Nanobody substitutions against a bacterial Cro/C1-type protein

The target is a bacterial protein with a Cro/C1-type helix-turn-helix domain. Its binding site combines a largely hydrophobic helical surface with a strand and adjoining loops near the C-terminus.

Target sequence: MSKTHNNIGSDFEAFLEEEGILAECQTEAIKRVLAFQIEQAMKKQGLTKSAMAKKMSTSRSSLDRLLSPGKSVTLNTISQAASALGGRLEMNLILPESG

Starting nanobody: EVQLVESGGGVVQPGGSLRLSCAASGFTISTYFMYWYRQAAGIERELIASINRGGGTTYVDSVKGRFTISRDNSENTMYLQMNSLRAEDTGLYYCARTSYPSPNPLFIVFEDDLYWGQGTLVTVSS

Predicted structure:
Amino acid sequence: MSKTHNNIGSDFEAFLEEEGILAECQTEAIKRVLAFQIEQAMKKQGLTKSAMAKKMSTSRSSLDRLLSPGKSVTLNTISQAASALGGRLEMNLILPESG
Amino acid sequence: EVQLVESGGGVVQPGGSLRLSCAASGFTISTYFMYWYRQAAGIERELIASINRGGGTTYVDSVKGRFTISRDNSENTMYLQMNSLRAEDTGLYYCARTSYPSPNPLFIVFEDDLYWGQGTLVTVSS
Repeated sequence: MSKTHNNIGSDFEAFLEEEGILAECQTEAIKRVLAFQIEQAMKKQGLTKSAMAKKMSTSRSSLDRLLSPGKSVTLNTISQAASALGGRLEMNLILPESG
Repeated sequence: EVQLVESGGGVVQPGGSLRLSCAASGFTISTYFMYWYRQAAGIERELIASINRGGGTTYVDSVKGRFTISRDNSENTMYLQMNSLRAEDTGLYYCARTSYPSPNPLFIVFEDDLYWGQGTLVTVSS
């Protein structure tokens, strides 16, 4: 991708940049699915954003960040939202086999 | 049509063992997250064990070391081996499946979106 110059540091930085962008895309995709699930559950239960924030014992601004695809959010906040809606956070980590 | 049929429940003495089966039809069990839940009288249904698409398993603390979830993909059947049974394990045991095979490494499970079996009764009494 980026043009590298004469030392290992520059090649390594280019690699990290590409990996960083890829990781951000994967994170945003995961976050978008979570936000969609939370919004759909809120709609199904008839919860306003104000009511949801109260139910989570959190601020409205924290909930707004949770529901915004590009905003950073902690796993704790996601877990709180899931619990408030009667759901459970699941992880599906599939690690490559060492050959 | 998606169906989950539990079997293997019965009456057993404390310290005893039972093996529950969850026969699945209408889908391939290895492509979904699968769960065992139980419900004692007067208590909400509780998750006790899970097996993910890759075969990774989790357990609640109250059953760790005593219960083992497994599956046989060739028989399209999930199992729960229950050892060292206690009176508190008495209840109706359900198997359940997620609504979709989730491609994401992180997602939320809502119990009212699960596909449920009919349940099989386990009674632990002397």

However believable they look, all structures and binding effects described here are computed, not measured. Numbering is sequential along each chain and follows no antibody scheme. Every substitution is in the binder, and each mutant is compared with the parent sequence, meaning the best design so far.

What does I108Y do in CDR3, where isoleucine nestles among target L34, Q37, I38, A82 and G87 and its backbone hydrogen-bonds to Q37? The mutant ranks far worse and is discarded. It cannot be placed reliably on the target, probably because tyrosine is too bulky and polar for this mostly nonpolar pocket.

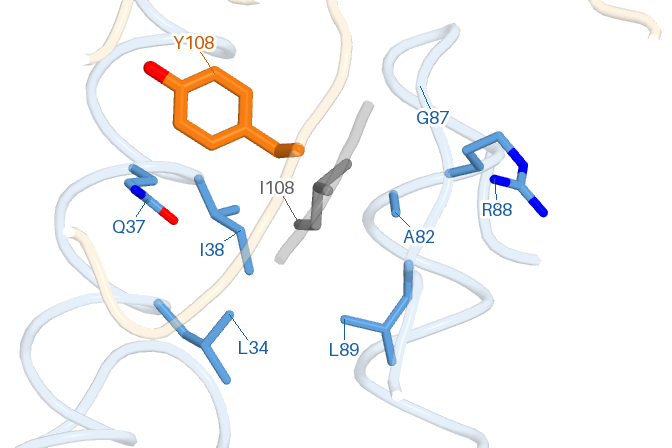
I108Y is shown with the old side chain gray, the new one orange, and target residues including L34, Q37, I38 and A82 blue. These views use one predicted model apiece and draw its polar contacts as dashes; the description keeps to bonds found in a majority of the models.

How does S50V fare, given that this CDR2 serine only grazes target E90? It is predicted to diminish binding, so serine stays. No dependable binding arrangement emerges. A branched, nonpolar side chain may sit poorly beside the carboxylate, though so slight a contact explains little.

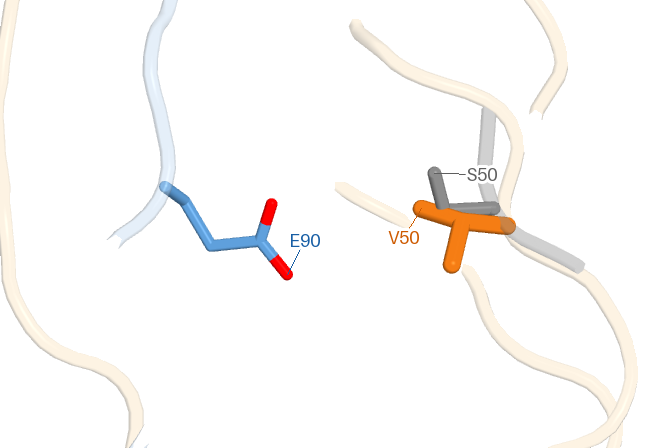
S50V is shown beside target E90.

In CDR3, F107 lies against target E90 and shares a backbone hydrogen bond with it. What follows from F107N? The substitution is predicted to be harmless, but is not adopted. Asparagine keeps the backbone bond and adds a hydrogen bond to target Q37, while binder I108 loses contact with target G87. The main chain seems to matter more here than the ring.

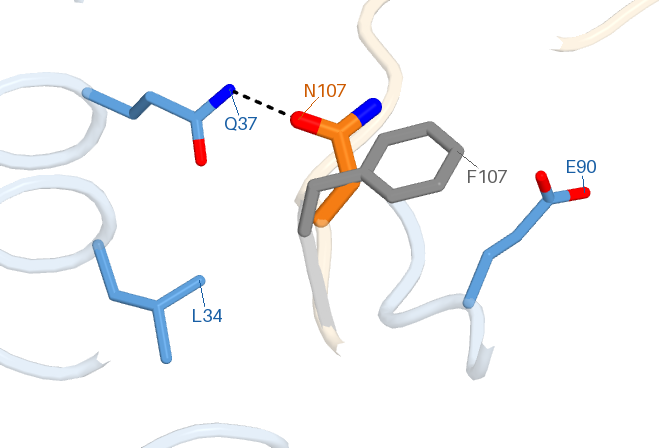
F107N is shown with target L34, Q37 and E90.

What happens with L106F, which replaces a CDR3 leucine touching target L89 and M91? The mutant ranks about the same, and the parent sequence stands. Phenylalanine retains both contacts and also reaches target I30, L34 and L75. This hydrophobic patch apparently has room for a ring without rewarding the extra bulk.

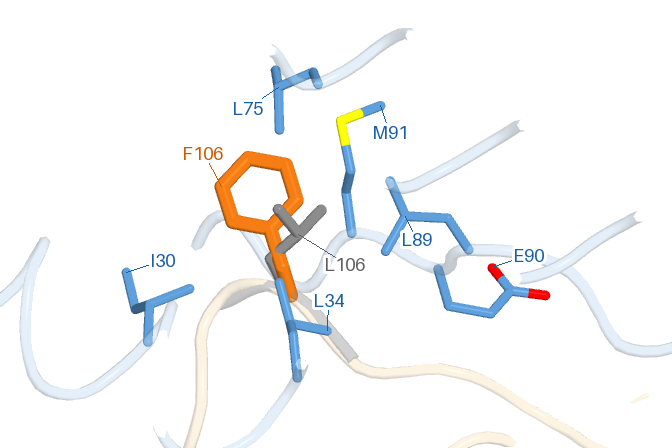
L106F is shown among target I30, L34, L75, L89 and M91.

Further along CDR3, F110 rests on target A41, L85 and G87, and binder D113 forms a salt bridge with target K44. What do F110S and D113L do together? The pair is predicted to be very harmful and is dropped. The modelled complex becomes uncertain, plausibly because serine cannot cover the nonpolar patch and leucine cannot pair with lysine. Their separate shares are unknown.

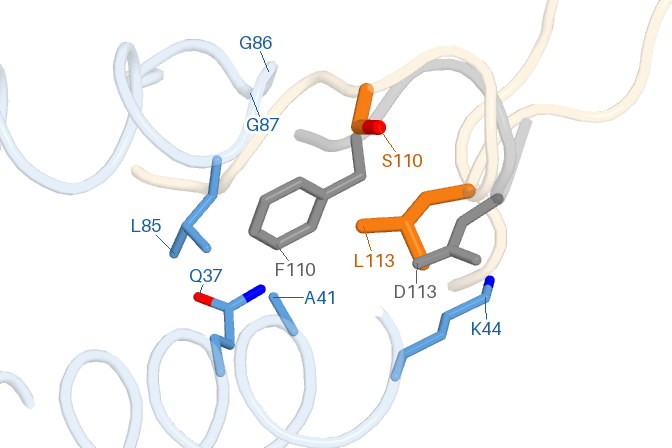
F110S and D113L are laid onto the parent sequence's pose, near target A41, K44, L85 and G87.

What is the effect of P103R, at a CDR3 proline with no lasting target contact? It is predicted to boost binding and joins the parent sequence. Arginine merely brushes target N92, so direct contacts do not explain the gain. Removing proline's backbone constraint may let the loop settle more comfortably.

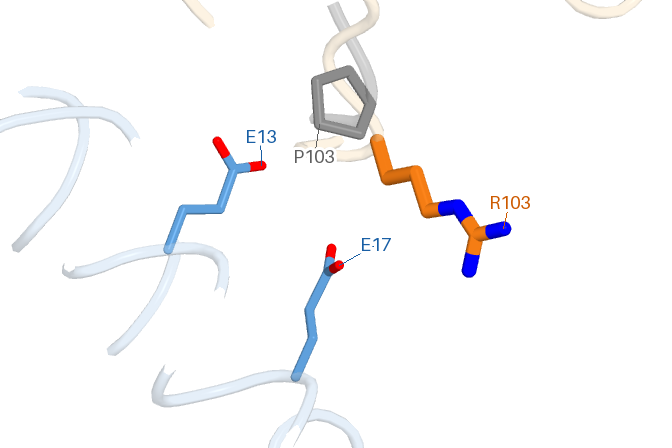
P103R is shown with target E13 and E17.

F33 in CDR1 touches target E90, M91 and N92, while N104 in CDR3 touches target I30 and V33. How does F33I with N104M compare? This mutant outperforms the parent sequence in silico, and both substitutions are carried forward. Isoleucine still meets target E90 and N92, and methionine keeps the helix contacts while its backbone bonds to target N92. Binder N52 gains a hydrogen bond to the backbone of target L93, and binder L47 leaves target R88. The interface may have shifted toward the target's C-terminal loop, but neither substitution can be credited alone.

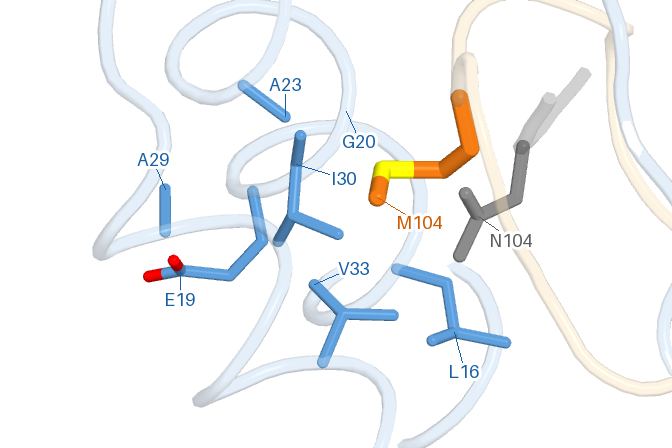
N104M is shown with target residues including A29, I30 and V33.

Does D113E matter, given the CDR3 aspartate's salt bridge with target K44? It is computed to be neutral, and aspartate stays. The longer glutamate finds no steady partner, but binder D112 takes over the bridge and binder L47 returns to target R88. The neighboring acid probably compensates.

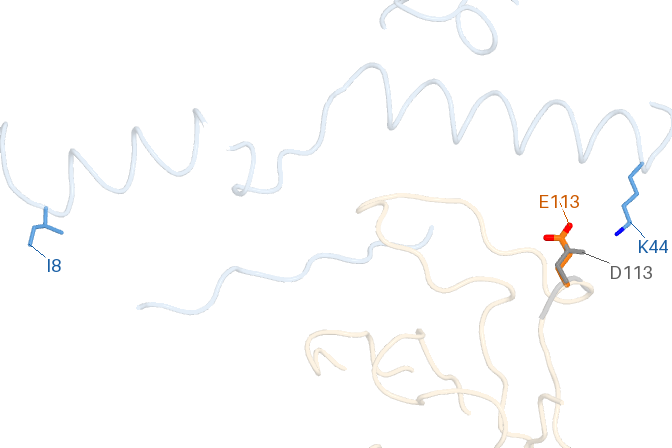
D113E is shown with target I8 and K44.

In CDR2, R53 makes only glancing contact with target N92 and I94. What does R53Q bring? The substitution is computed to be favorable and is kept. Glutamine hydrogen-bonds to target N92 and lies against I94. Binder N52 also bonds to target N92, binder R103 reaches target I94, and binder E111 forms a salt bridge with target R88, while the backbones of binder S102 and M104 release target N92. The shorter, neutral amide likely fits this loop more closely than arginine.

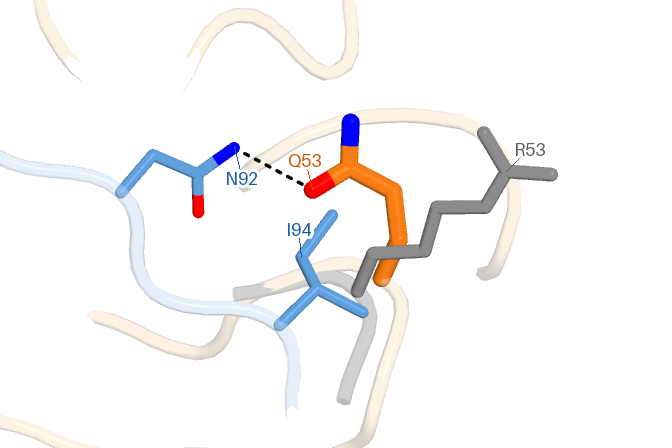
R53Q is shown beside target N92 and I94.

In CDR3, P105 touches target I30 and pairs its backbone with target N92, while binder F107 both touches and pairs with target E90. What comes of P105G with F107L? The mutant ranks worse and is set aside. Both backbone bonds survive, but both side-chain contacts vanish. Since position 107 tolerates asparagine, glycine's flexibility and missing side chain are the likelier cause, although neither substitution is tested alone.

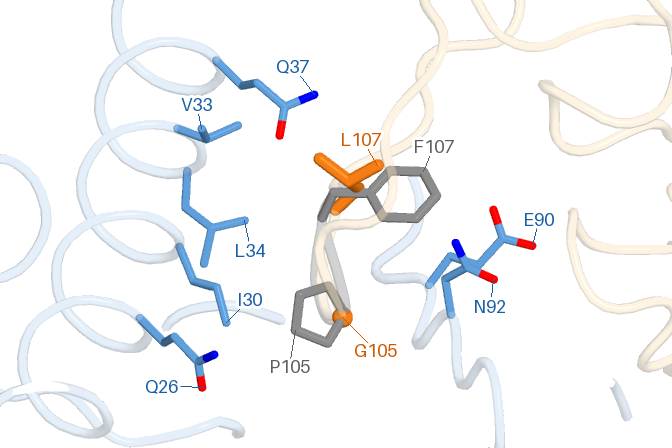
P105G and F107L are shown with target residues including I30, E90 and N92.

N52 in CDR2 hydrogen-bonds to target N92 and the L93 backbone, and binder I108 fills the pocket of target L34, I38, A82 and G87. How do N52E and I108Q fare together? They are predicted to diminish binding sharply, and neither is kept. No trustworthy placement results. A polar amide in the pocket could be responsible, as could a glutamate unable to donate asparagine's hydrogen bonds.

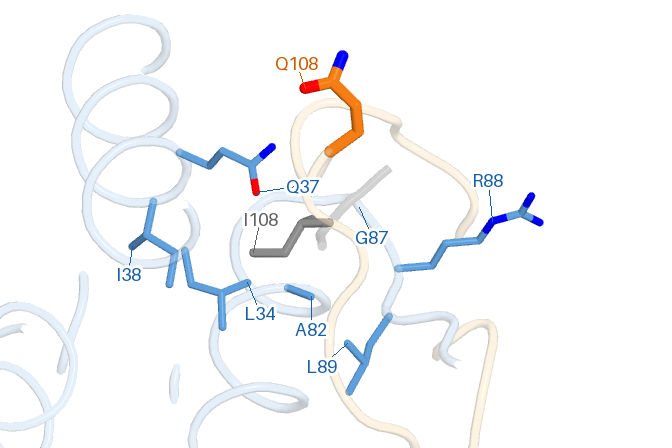
I108Q is shown among target residues including L34, I38, A82 and G87.

What does Y35D do in CDR1, where tyrosine leans on target E90 and hydrogen-bonds to it? The mutant underperforms by a wide margin in silico, so tyrosine remains. Aspartate forms a salt bridge with target R88 instead. Despite some new contacts elsewhere, binder I33, N52 and Q53 lose their respective contacts with target N92, L93 and I94. Losing the ring and hydroxyl, and placing an acid near target E90, probably unsettles this side of the interface.

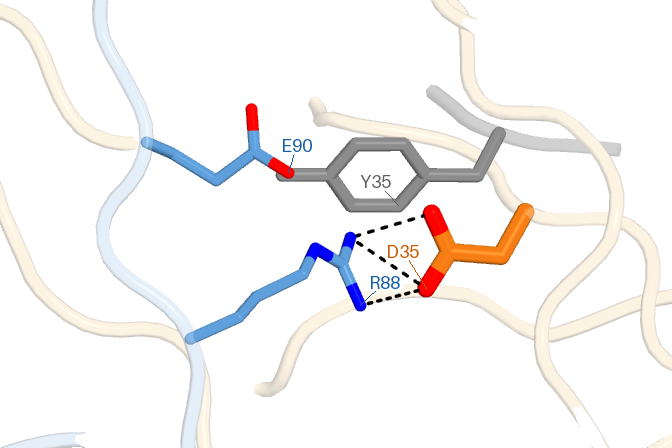
Y35D is shown with target R88 and E90.

Binder R103 in CDR3 now lies against target I94. What changes with R103M? The ranking is about level, and arginine is retained. Methionine makes the same contact, suggesting that the earlier gain at this position does not depend on positive charge.

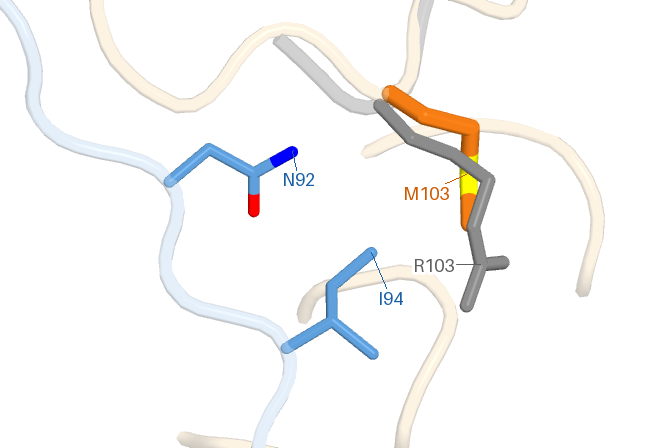
R103M is shown beside target N92 and I94.

How does T31S fare, at a CDR1 threonine without a consistent target contact? It is predicted to be harmless, and the parent sequence is unchanged. Serine likewise stays clear of the target, although binder M104 loses touch with target A29. The missing methyl group presumably lies outside the interface.

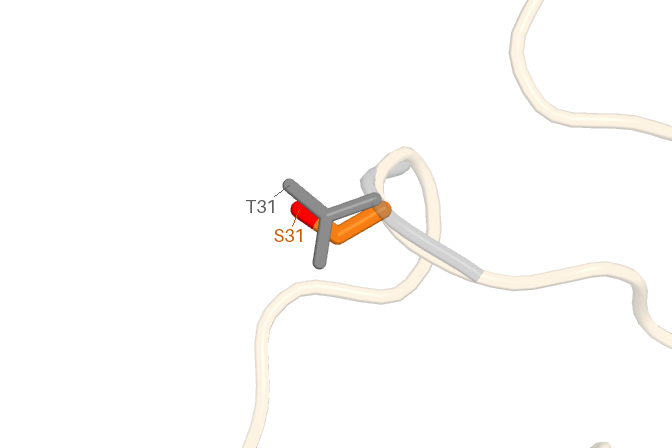
T31S is shown with no target residue close enough to draw.

What results from M104D, where the CDR3 methionine spans target A29, I30 and V33? The substitution is computed to be neutral and is not taken up. Aspartate touches only target V33, while binder L106 gains contact with target L34. Tolerance of a charge suggests a partly exposed position whose hydrophobic contacts contribute little.

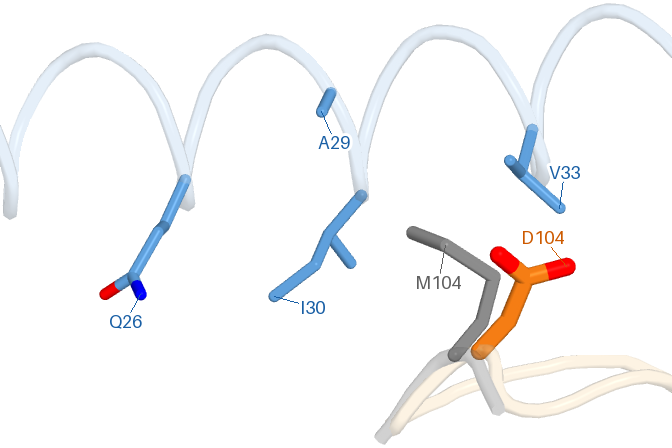
M104D is shown with target Q26, A29, I30 and V33.

Binder Y35 holds target E90, and binder L106 sits against target I30, L89 and M91. What do Y35A and L106G do together? The combination is computed to be strongly unfavorable and is rejected. Alanine has no stable contact, and glycine only skims target L34, E90 and M91. Binder N52 and Q53 also lose hydrogen bonds to target L93 and N92, respectively. Both truncations probably leave gaps, and the result agrees with Y35D without revealing the cost of L106G itself.

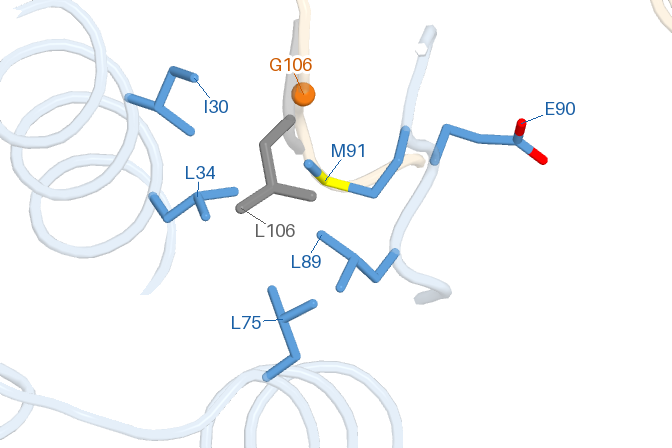
L106G is shown among target residues including I30, L34, L89 and M91.

What about I108L, in the pocket where the CDR3 isoleucine meets target L34, I38, A82 and G87? The mutant ranks about level with the parent sequence, which stays. Leucine keeps the backbone bond to target Q37 and touches target L34, Q37, I38, A82 and L89. Set beside the tyrosine and glutamine mutants, this suggests that the pocket prefers a medium-sized aliphatic side chain.

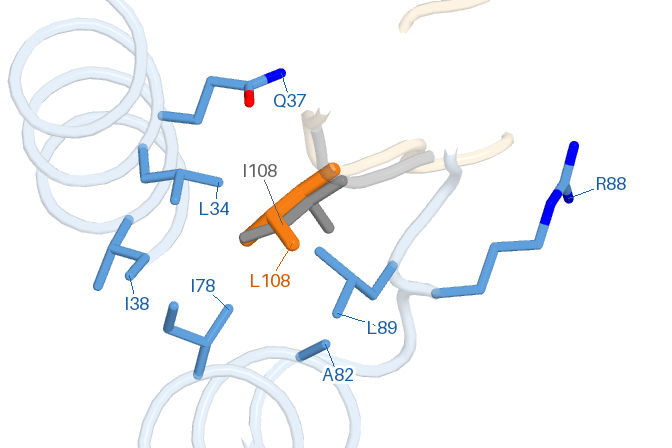
I108L is shown among target residues including L34, Q37, I38, A82 and L89.

The best design overall carries F33I, R53Q, P103R and N104M, and ranks far better in silico than the starting nanobody.

Final sequence: EVQLVESGGGVVQPGGSLRLSCAASGFTISTYIMYWYRQAAGIERELIASINQGGGTTYVDSVKGRFTISRDNSENTMYLQMNSLRAEDTGLYYCARTSYPSRMPLFIVFEDDLYWGQGTLVTVSS

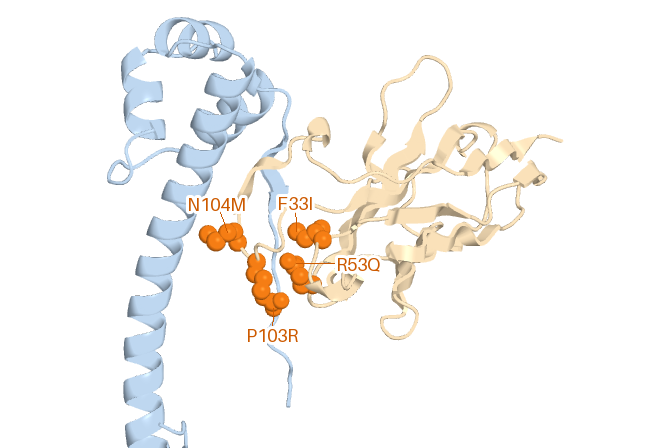
The final complex is shown with the target pale blue, the binder pale orange, and side chains that differ from the start as orange spheres.

The predictions favor a binder whose CDR3 runs along the target's strand, with the backbones of binder P105, F107 and V109 bonded to target N92, E90 and R88. They favor hydrophobic side chains facing the helices: isoleucine or leucine at 108, leucine or phenylalanine at 106, and probably phenylalanine at 110. On the polar side, they favor binder Y35 against target E90, amides at binder 52 and 53 near target N92, and CDR3 acids within reach of target K44 and R88.

Binder positions 31, 103, 104 and 107 appear more forgiving, though proline at 103 ranks below arginine. The predictions argue against tyrosine at 108, aspartate at 35 and valine at 50. With less certainty, because the evidence comes from paired substitutions, they also discourage glycine at 105 or 106, alanine at 35, glutamate at 52, leucine at 113, and polar side chains at 108 or 110.